Engineer: The target is a DUF3144 domain-containing protein from the Telluria group: MSEQATQQQQNDDQKFFENIDAYIALANAHENSNKGAPQLVGASLLFAAARYNIFLVARAQGDLETYNGKKEEAKSYFMDQFSKMFDDNWNDYNQHFEQYRNQK

The starting nanobody, numbered sequentially, is: QVQLQESGGGLVQAGGSLRLSCAASGSTFLILAAGWYRQAPGKEREQVAGIVGFVDTNYADSVKGRFTISRDNDTVYLQMNSLKPEDTAVYYCAARVLRLGGSSTIQLYWGQGTQVTVSS

In silico complex, binder last:
């Protein structure tokens, strides 16, 4: 395996976690600002995640028929992915509840 | 711990088709990216297809238009059409996997390989 391929894979892994942190930082900024509509931040994040991922699915299809044919597979994929992420974050908060409540 | 298991290899005549599957099992995980690699005797292993997320695919020039990578949550597929004798190789699945539970980490896993033989 080439050294370049290994470094690119490690760089991509680091960017994944950095992107997560950046999205959360933006949500926190909106929560702390009247211009960010604090009460709607969680809902806005959920909608944006769905919207952007459907954009990616649609971009990869050559036409409307192919796009429509992907619906059940895409829905099943994203629902299962979210379910696993939800459980993992719930358990993390469970384990660190007092620590995380006292932050900020 | 995550394990990858390939299936669907075998012997096929030139011009034929095969569909490979790579099933992931183990502790709770998310497959972030996956690929199919092949190695013919005396040659270096090469990536023939990759997928990032659900739909972001790429292909080696030698298989473009003939092979299609796809996936669901726990399984990665390679549809191989218009097979040629030059496609004869051991095919390996590899995946970059986010392991969940405790410390979340990304690790690379490989399958054990499945033989594809294309006769003239």
């Amino acid at each position: 395996m080439s050294e370049q391929a290994t470094q690119q894979q490690q760089n991509d892994d680091q960017k994944f976690f950095e992107n997560i942190d950046a999205y959360i930082a933006l949500a926190n900024a909106h929560e702390n600002s009247n211009k960010g509509a604090p009460q709607l931040v969680g809902a806005s994040l959920l909608f944006a995640a769905a919207r952007y991922n459907i954009f990616l699915v649609a971009r990869a299809q050559g036409d409307l028929e192919t796009y429509n044919g992907k619906k059940e597979e895409a829905k099943s994929y994203f629902m299962d992915q979210f379910s696993k992420m939800f459980d993992d974050n719930w358990n993390d908060y469970n384990q660190h509840f007092e620590q995380y409540r006292n932050q900020k | 711990q995550v394990q990858l298991q390939e299936s669907g290899g075998g012997l096929v005549q030139a011009g034929g088709s095969l569909r490979l599957s790579c099933a992931a099992s183990g502790s709770t995980f998310l497959i972030l990216a996956a690929g199919w690699y092949r190695q013919a005797p005396g040659k270096e292993r090469e990536q023939v297809a990759g997928i990032v997320g659900f739909v972001d695919t790429n292909y080696a020039d030698s298989v473009k238009g003939r092979f299609t990578i796809s996936r669901d949550n726990d399984t990665v597929y390679l549809q191989m059409n218009s097979l040629k004798p030059e496609d004869t190789a051991v095919y390996y699945c590899a995946a970059r996997v986010l392991r969940l539970g405790g410390s979340s980490t990304i690790q690379l896993y490989w399958g054990q390989g499945t033989q594809v033989t294309v006769s003239s």

Analyst: All structures and effects on binding here are computed, not measured.

Engineer: What does Leu30→Ser do in the binder's CDR1, where leucine rests against the target's Gln81, Lys84 and Met85?

Analyst: The design is expected to be a weaker binder than the start. No reliable bound arrangement emerges, perhaps because serine is too small and polar to cover that patch.

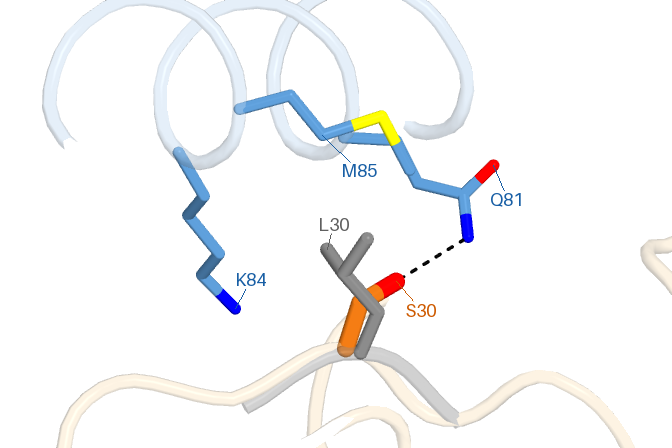
Leu30→Ser near Gln81, Lys84 and Met85, with the old side chain gray, the new one orange and target residues blue. Throughout, dashed lines are the polar contacts of just the one model drawn; the discussion ignores those that don't recur across predictions.

Engineer: And Ser104→Arg in CDR3? The serine only grazes the target's Phe17 and Asp88.

Analyst: A stronger binder is expected, so this becomes the current lead. Arginine forms a salt bridge with the target's Asp88 and a hydrogen bond to Asn89. Its reach and positive charge probably suit this acidic stretch of helix.

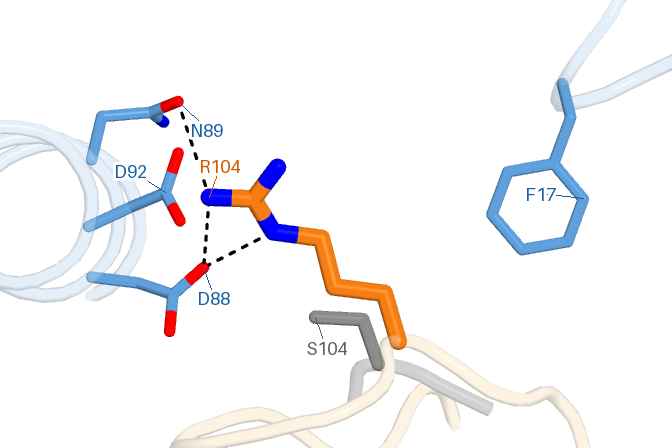
Ser104→Arg with the target's Phe17, Asp88, Asn89 and Asp92.

Engineer: In CDR2, Gly53 just brushes the target's Tyr77. How does Gly53→Pro fare?

Analyst: It is expected to bind more weakly than the current lead. Proline sits against Tyr77, but the binder's Val55 loses the target's Ala60, among other shifts. The site may depend on glycine's small size or backbone freedom.

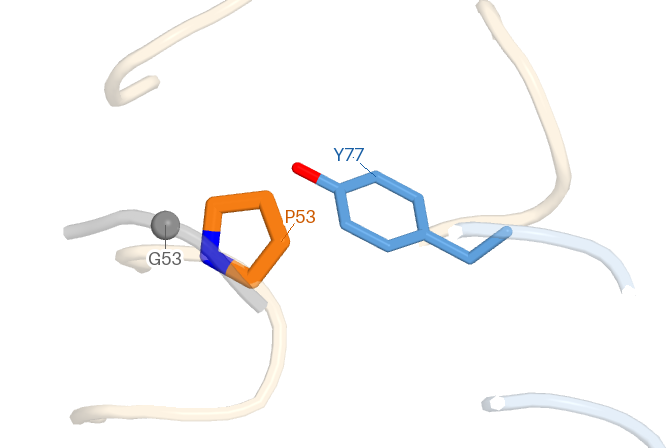
Gly53→Pro beside the target's Tyr77.

Engineer: What about Leu108→Ser in CDR3, where leucine hardly meets the target's Glu3?

Analyst: That gives an expected stronger binder, and the current lead now carries Arg104 and Ser108. The serine's backbone hydrogen-bonds to that of Glu3, while the binder's Trp110 bonds to the target's Met1 and Glu3. A smaller side chain may let the target's N-terminal tail come closer.

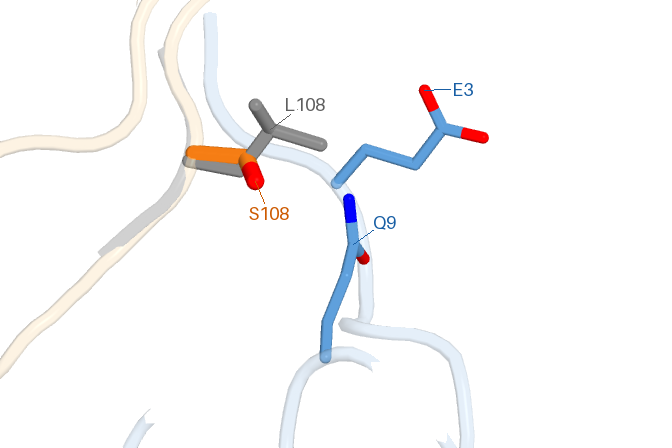
Leu108→Ser with the target's Glu3 and Gln9.

Engineer: Suppose Gly53→Phe comes with Leu100→Tyr. The glycine skims the target's Tyr77, and the CDR3 leucine leans on Asp88.

Analyst: The prediction is a far weaker binder, with no dependable placement on the target. Two added rings could crowd the interface, but this design cannot separate their effects.

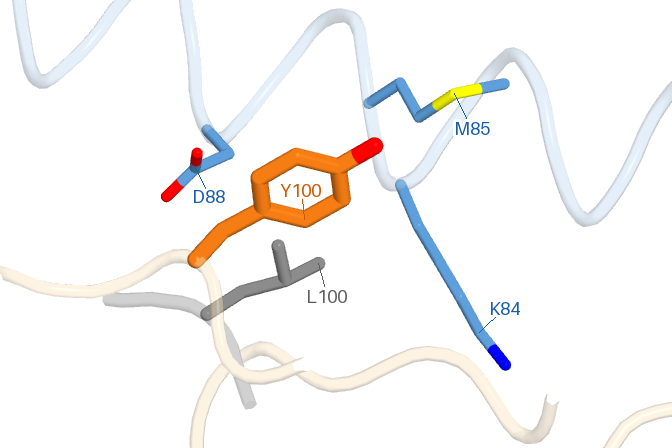
Leu100→Tyr, one of the paired swaps, near the target's Lys84, Met85 and Asp88.

Engineer: Then take Gly53→Phe alone, at that same light contact with Tyr77.

Analyst: It is expected to be a weaker binder. The ring reaches the target's Asn53, Leu56, Tyr77 and Phe78, yet the binder's Leu32 loses Phe16 and its Val55 loses Val57. Filling this space seems to displace neighbouring contacts.

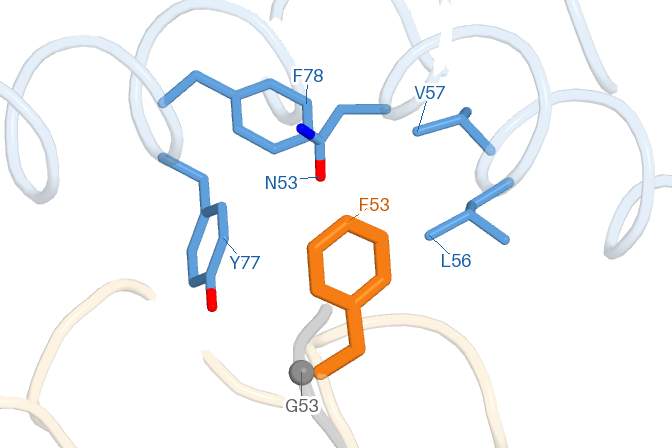
Gly53→Phe among the target's Asn53, Leu56, Val57, Tyr77 and Phe78.

Engineer: How about Leu30→Ser with Gly53→Ala? The leucine covers the target's Gln81, Lys84 and Met85, and the glycine grazes Tyr77.

Analyst: Expect a much weaker binder. Serine hydrogen-bonds to Gln81 and alanine meets Tyr77, but the binder's Phe29 and Gly101 lose their backbone bonds to the target's Lys84 and Asp88. One polar bond apparently cannot replace leucine's packing, though alanine may also contribute.

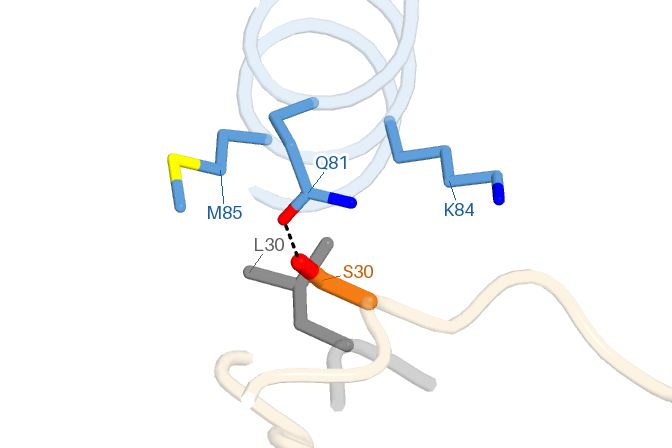
Leu30→Ser, from this pair, with the target's Gln81, Lys84 and Met85.

Engineer: CDR3's Ile106 nestles against the target's Asp13, Phe16 and Phe17. What comes of Ile106→Tyr?

Analyst: An expected weaker binder. Tyrosine touches the same residues, but contacts shift elsewhere, with the binder's Arg96 no longer resting on the target's Gln9. The ring may fit less neatly than compact isoleucine.

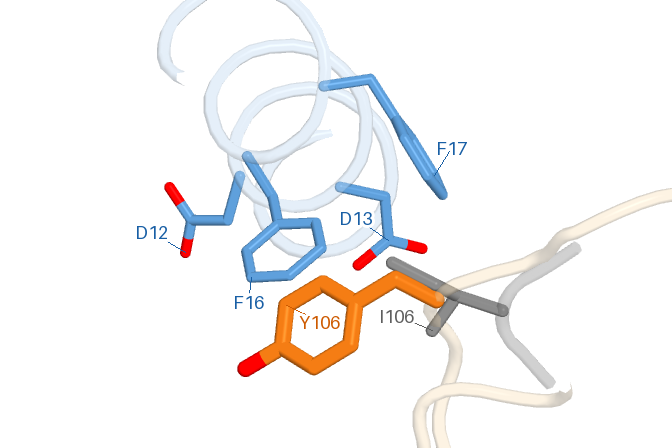
Ile106→Tyr with the target's Asp12, Asp13, Phe16 and Phe17.

Engineer: And Val55→Leu in CDR2, where valine sits on the target's Val57 and Ala60?

Analyst: Predicted binding is about the same, so the current lead keeps valine. Leucine retains both contacts and adds the target's Lys70, while the binder's Leu32 loses Phe16. Either aliphatic side chain seems to serve.

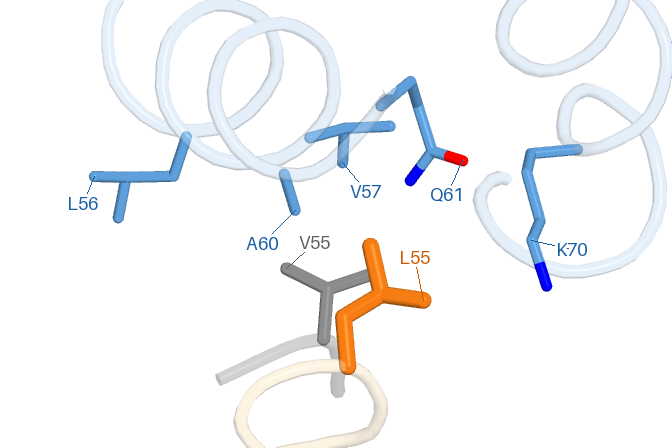
Val55→Leu near the target's Leu56, Val57, Ala60, Gln61 and Lys70.

Engineer: Consider Phe54→Tyr with Ile106→His. CDR2's phenylalanine lies on the target's Glu73, Ala74 and Tyr77, and the isoleucine on Asp13, Phe16 and Phe17.

Analyst: Together they are expected to make a far weaker binder, and no convincing complex forms. Both put polar groups at sites of nonpolar packing, so either could be responsible.

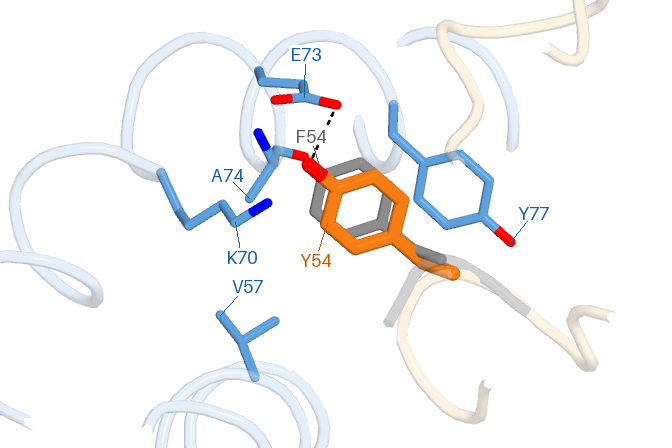
Phe54→Tyr, one of the two swaps, with the target's Val57, Lys70, Glu73, Ala74 and Tyr77.

Engineer: What does Leu100→Tyr do by itself, given leucine's contact with the target's Asp88?

Analyst: Weaker binding is expected. Tyrosine still rests on Asp88, but the binder's Phe29 loses its backbone bond to the target's Lys84. The larger ring may disturb how CDR1 sits on the same helix.

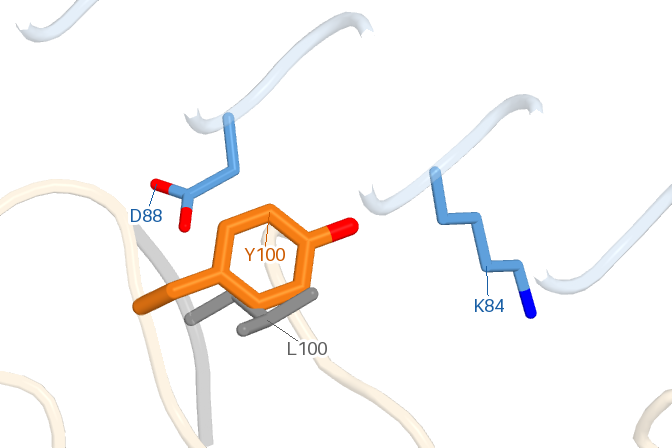
Leu100→Tyr beside the target's Lys84 and Asp88.

Engineer: Next is Gly101→Ala with Ser108→Ala in CDR3. Their backbones hydrogen-bond to the target's Asp88 and Glu3, respectively.

Analyst: This design is expected to be a much weaker binder. Ala101 has no lasting contact, Ala108 only brushes Glu3, and the binder's Trp110 loses its bonds to the target's tail. Those lost bonds may explain it, but neither swap can be singled out.

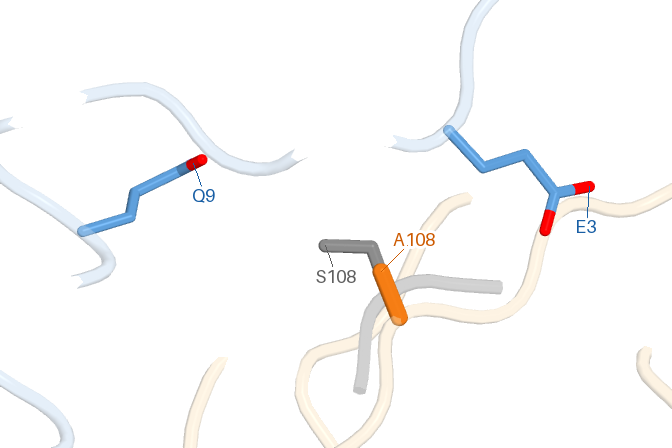
Ser108→Ala, from this pair, near the target's Glu3 and Gln9.

Engineer: What of Leu30→Trp with Tyr109→Trp? The leucine contacts the target's Gln81, Lys84 and Met85, and the CDR3 tyrosine contacts Ser2.

Analyst: Expected binding is far weaker. Trp30 trades Gln81 for the target's Phe16, and Trp109 adds Met1. Tryptophan could be too bulky at either site, though the contacts offer no clear explanation.

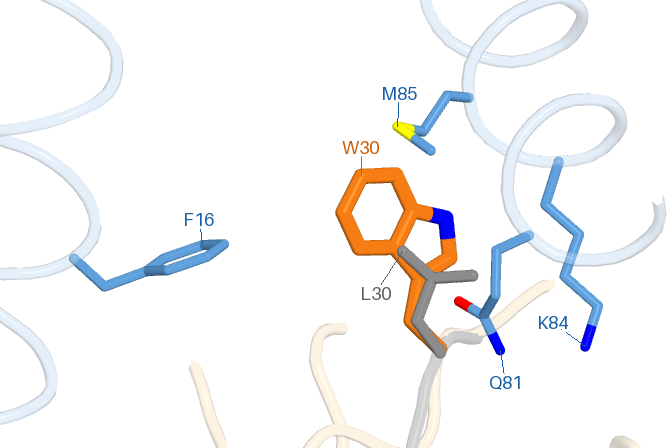
Leu30→Trp, one of the paired swaps, with the target's Phe16, Gln81, Lys84 and Met85.

Engineer: And Gly101→Phe, where the backbone bonds to the target's Asp88?

Analyst: It is expected to be an equally strong binder, roughly, and is not carried forward. The backbone bond survives, the ring lies on the target's Asp87, Asp88 and Asn91, and the binder's Arg104 gains a salt bridge with Asp92. Glycine thus appears dispensable, though the extra contacts bring no clear gain.

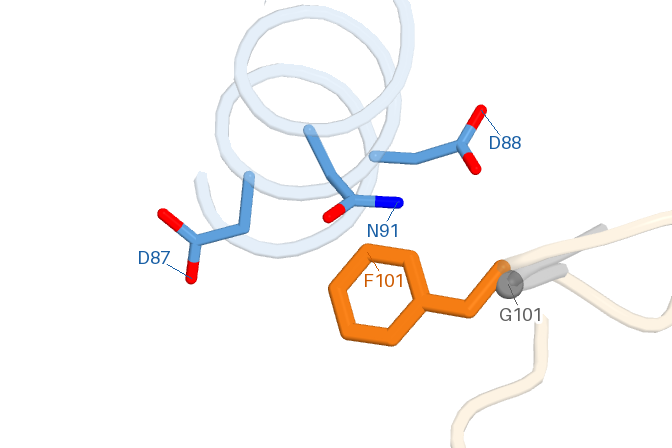
Gly101→Phe against the target's Asp87, Asp88 and Asn91.

Engineer: How does Leu30→Lys fare at the target's Gln81, Lys84 and Met85 patch?

Analyst: A far weaker binder is expected, without a trustworthy bound position. Lysine probably brings a positive charge too near Lys84 while giving up leucine's fit against Met85.

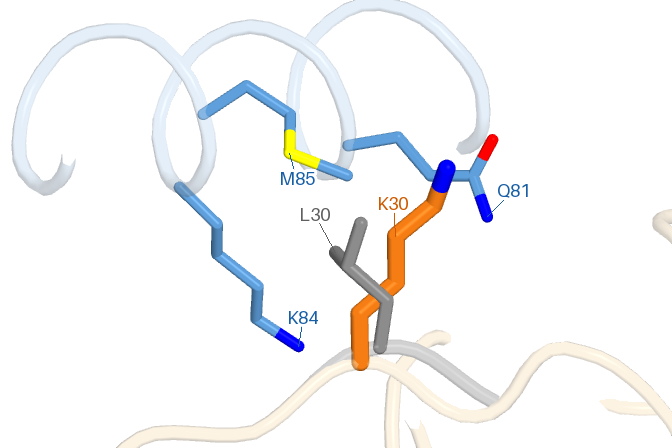
Leu30→Lys near the target's Gln81, Lys84 and Met85.

Engineer: What about Phe54→Leu with Gln107→Glu? The phenylalanine lies on the target's Glu73, Ala74 and Tyr77, while the CDR3 glutamine has no persistent contact.

Analyst: The pair is expected to make a stronger binder, and both swaps join the current lead. Leucine keeps the same partners, and glutamate has no steady contact either. An aromatic ring seems unnecessary at position 54, but the contacts do not reveal which swap helps or why.

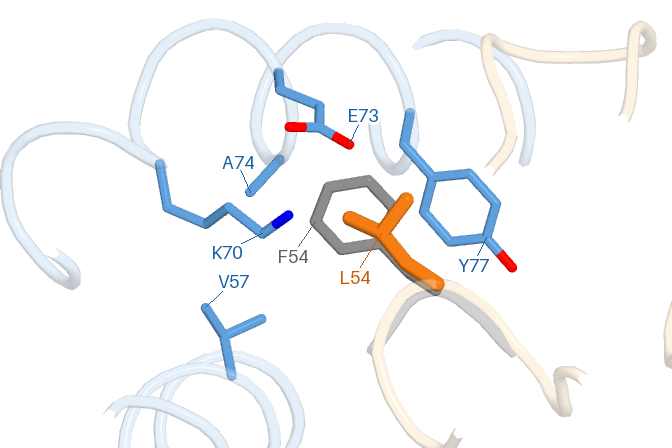
Phe54→Leu, from this pair, with the target's Val57, Lys70, Glu73, Ala74 and Tyr77.

Engineer: And Ile106→Arg, where isoleucine meets the target's Asp13, Phe16 and Phe17?

Analyst: That is expected to be a much weaker binder. Arginine keeps those contacts, forms a salt bridge with Asp13 and hydrogen-bonds to its backbone. Placing a charge beside two phenylalanines may cost more than those bonds return.

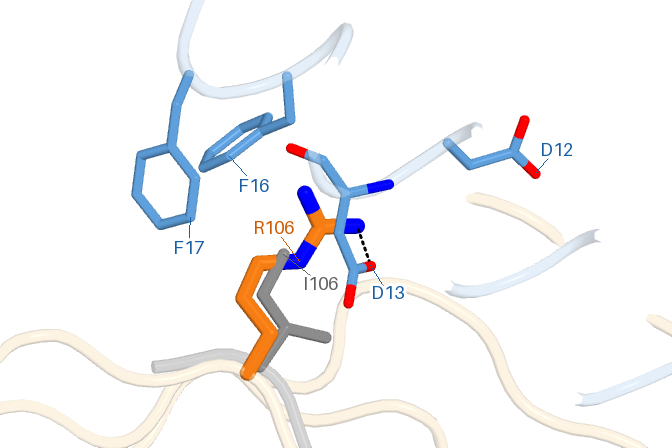
Ile106→Arg with the target's Asp12, Asp13, Phe16 and Phe17.

Engineer: Which design is best overall?

Analyst: The one carrying Phe54→Leu, Ser104→Arg, Gln107→Glu and Leu108→Ser. It is expected to be a far stronger binder than the start, with moderate confidence in the modelled interface. Its sequence is: QVQLQESGGGLVQAGGSLRLSCAASGSTFLILAAGWYRQAPGKEREQVAGIVGLVDTNYADSVKGRFTISRDNDTVYLQMNSLKPEDTAVYYCAARVLRLGGSRTIESYWGQGTQVTVSS

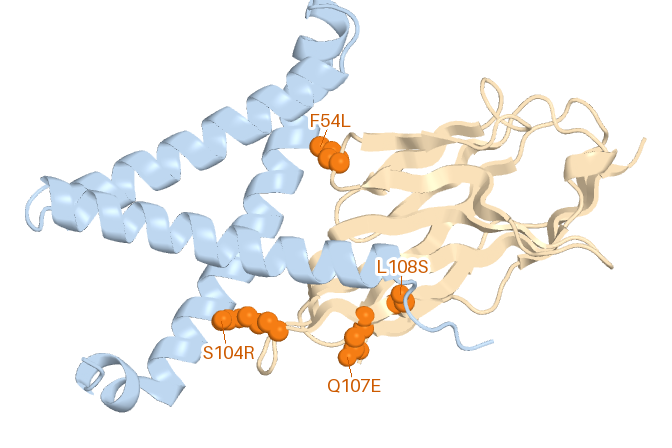
The final complex, with the target pale blue, the binder pale orange and the changed side chains as orange spheres.

Engineer: What does this target want from a binder?

Analyst: The predictions favor medium-sized aliphatic side chains at the packing sites. The binder's Leu30 covers the target's Gln81, Lys84 and Met85; Leu98 and Ile106 cover Phe16 and Phe17; and Leu100 meets Lys84 and Asp88. In CDR2, Leu54 lies by the target's Ala74 and Tyr77, with valine or leucine at 55 against Val57 and Ala60.

They also favor well-placed charges: the binder's Arg104 pairs with the target's Asp88, Arg96 with Asp13, and Asp74 with Lys84. Keep the backbone bonds from binder positions 29 and 101, glycine at 53, and serine rather than leucine at 108, although its bond to the tail is not evident in the final model.

In the binder, they argue against serine or lysine at 30, proline or phenylalanine at 53, tyrosine at 100 or 106, and arginine at 106, even where these add contacts.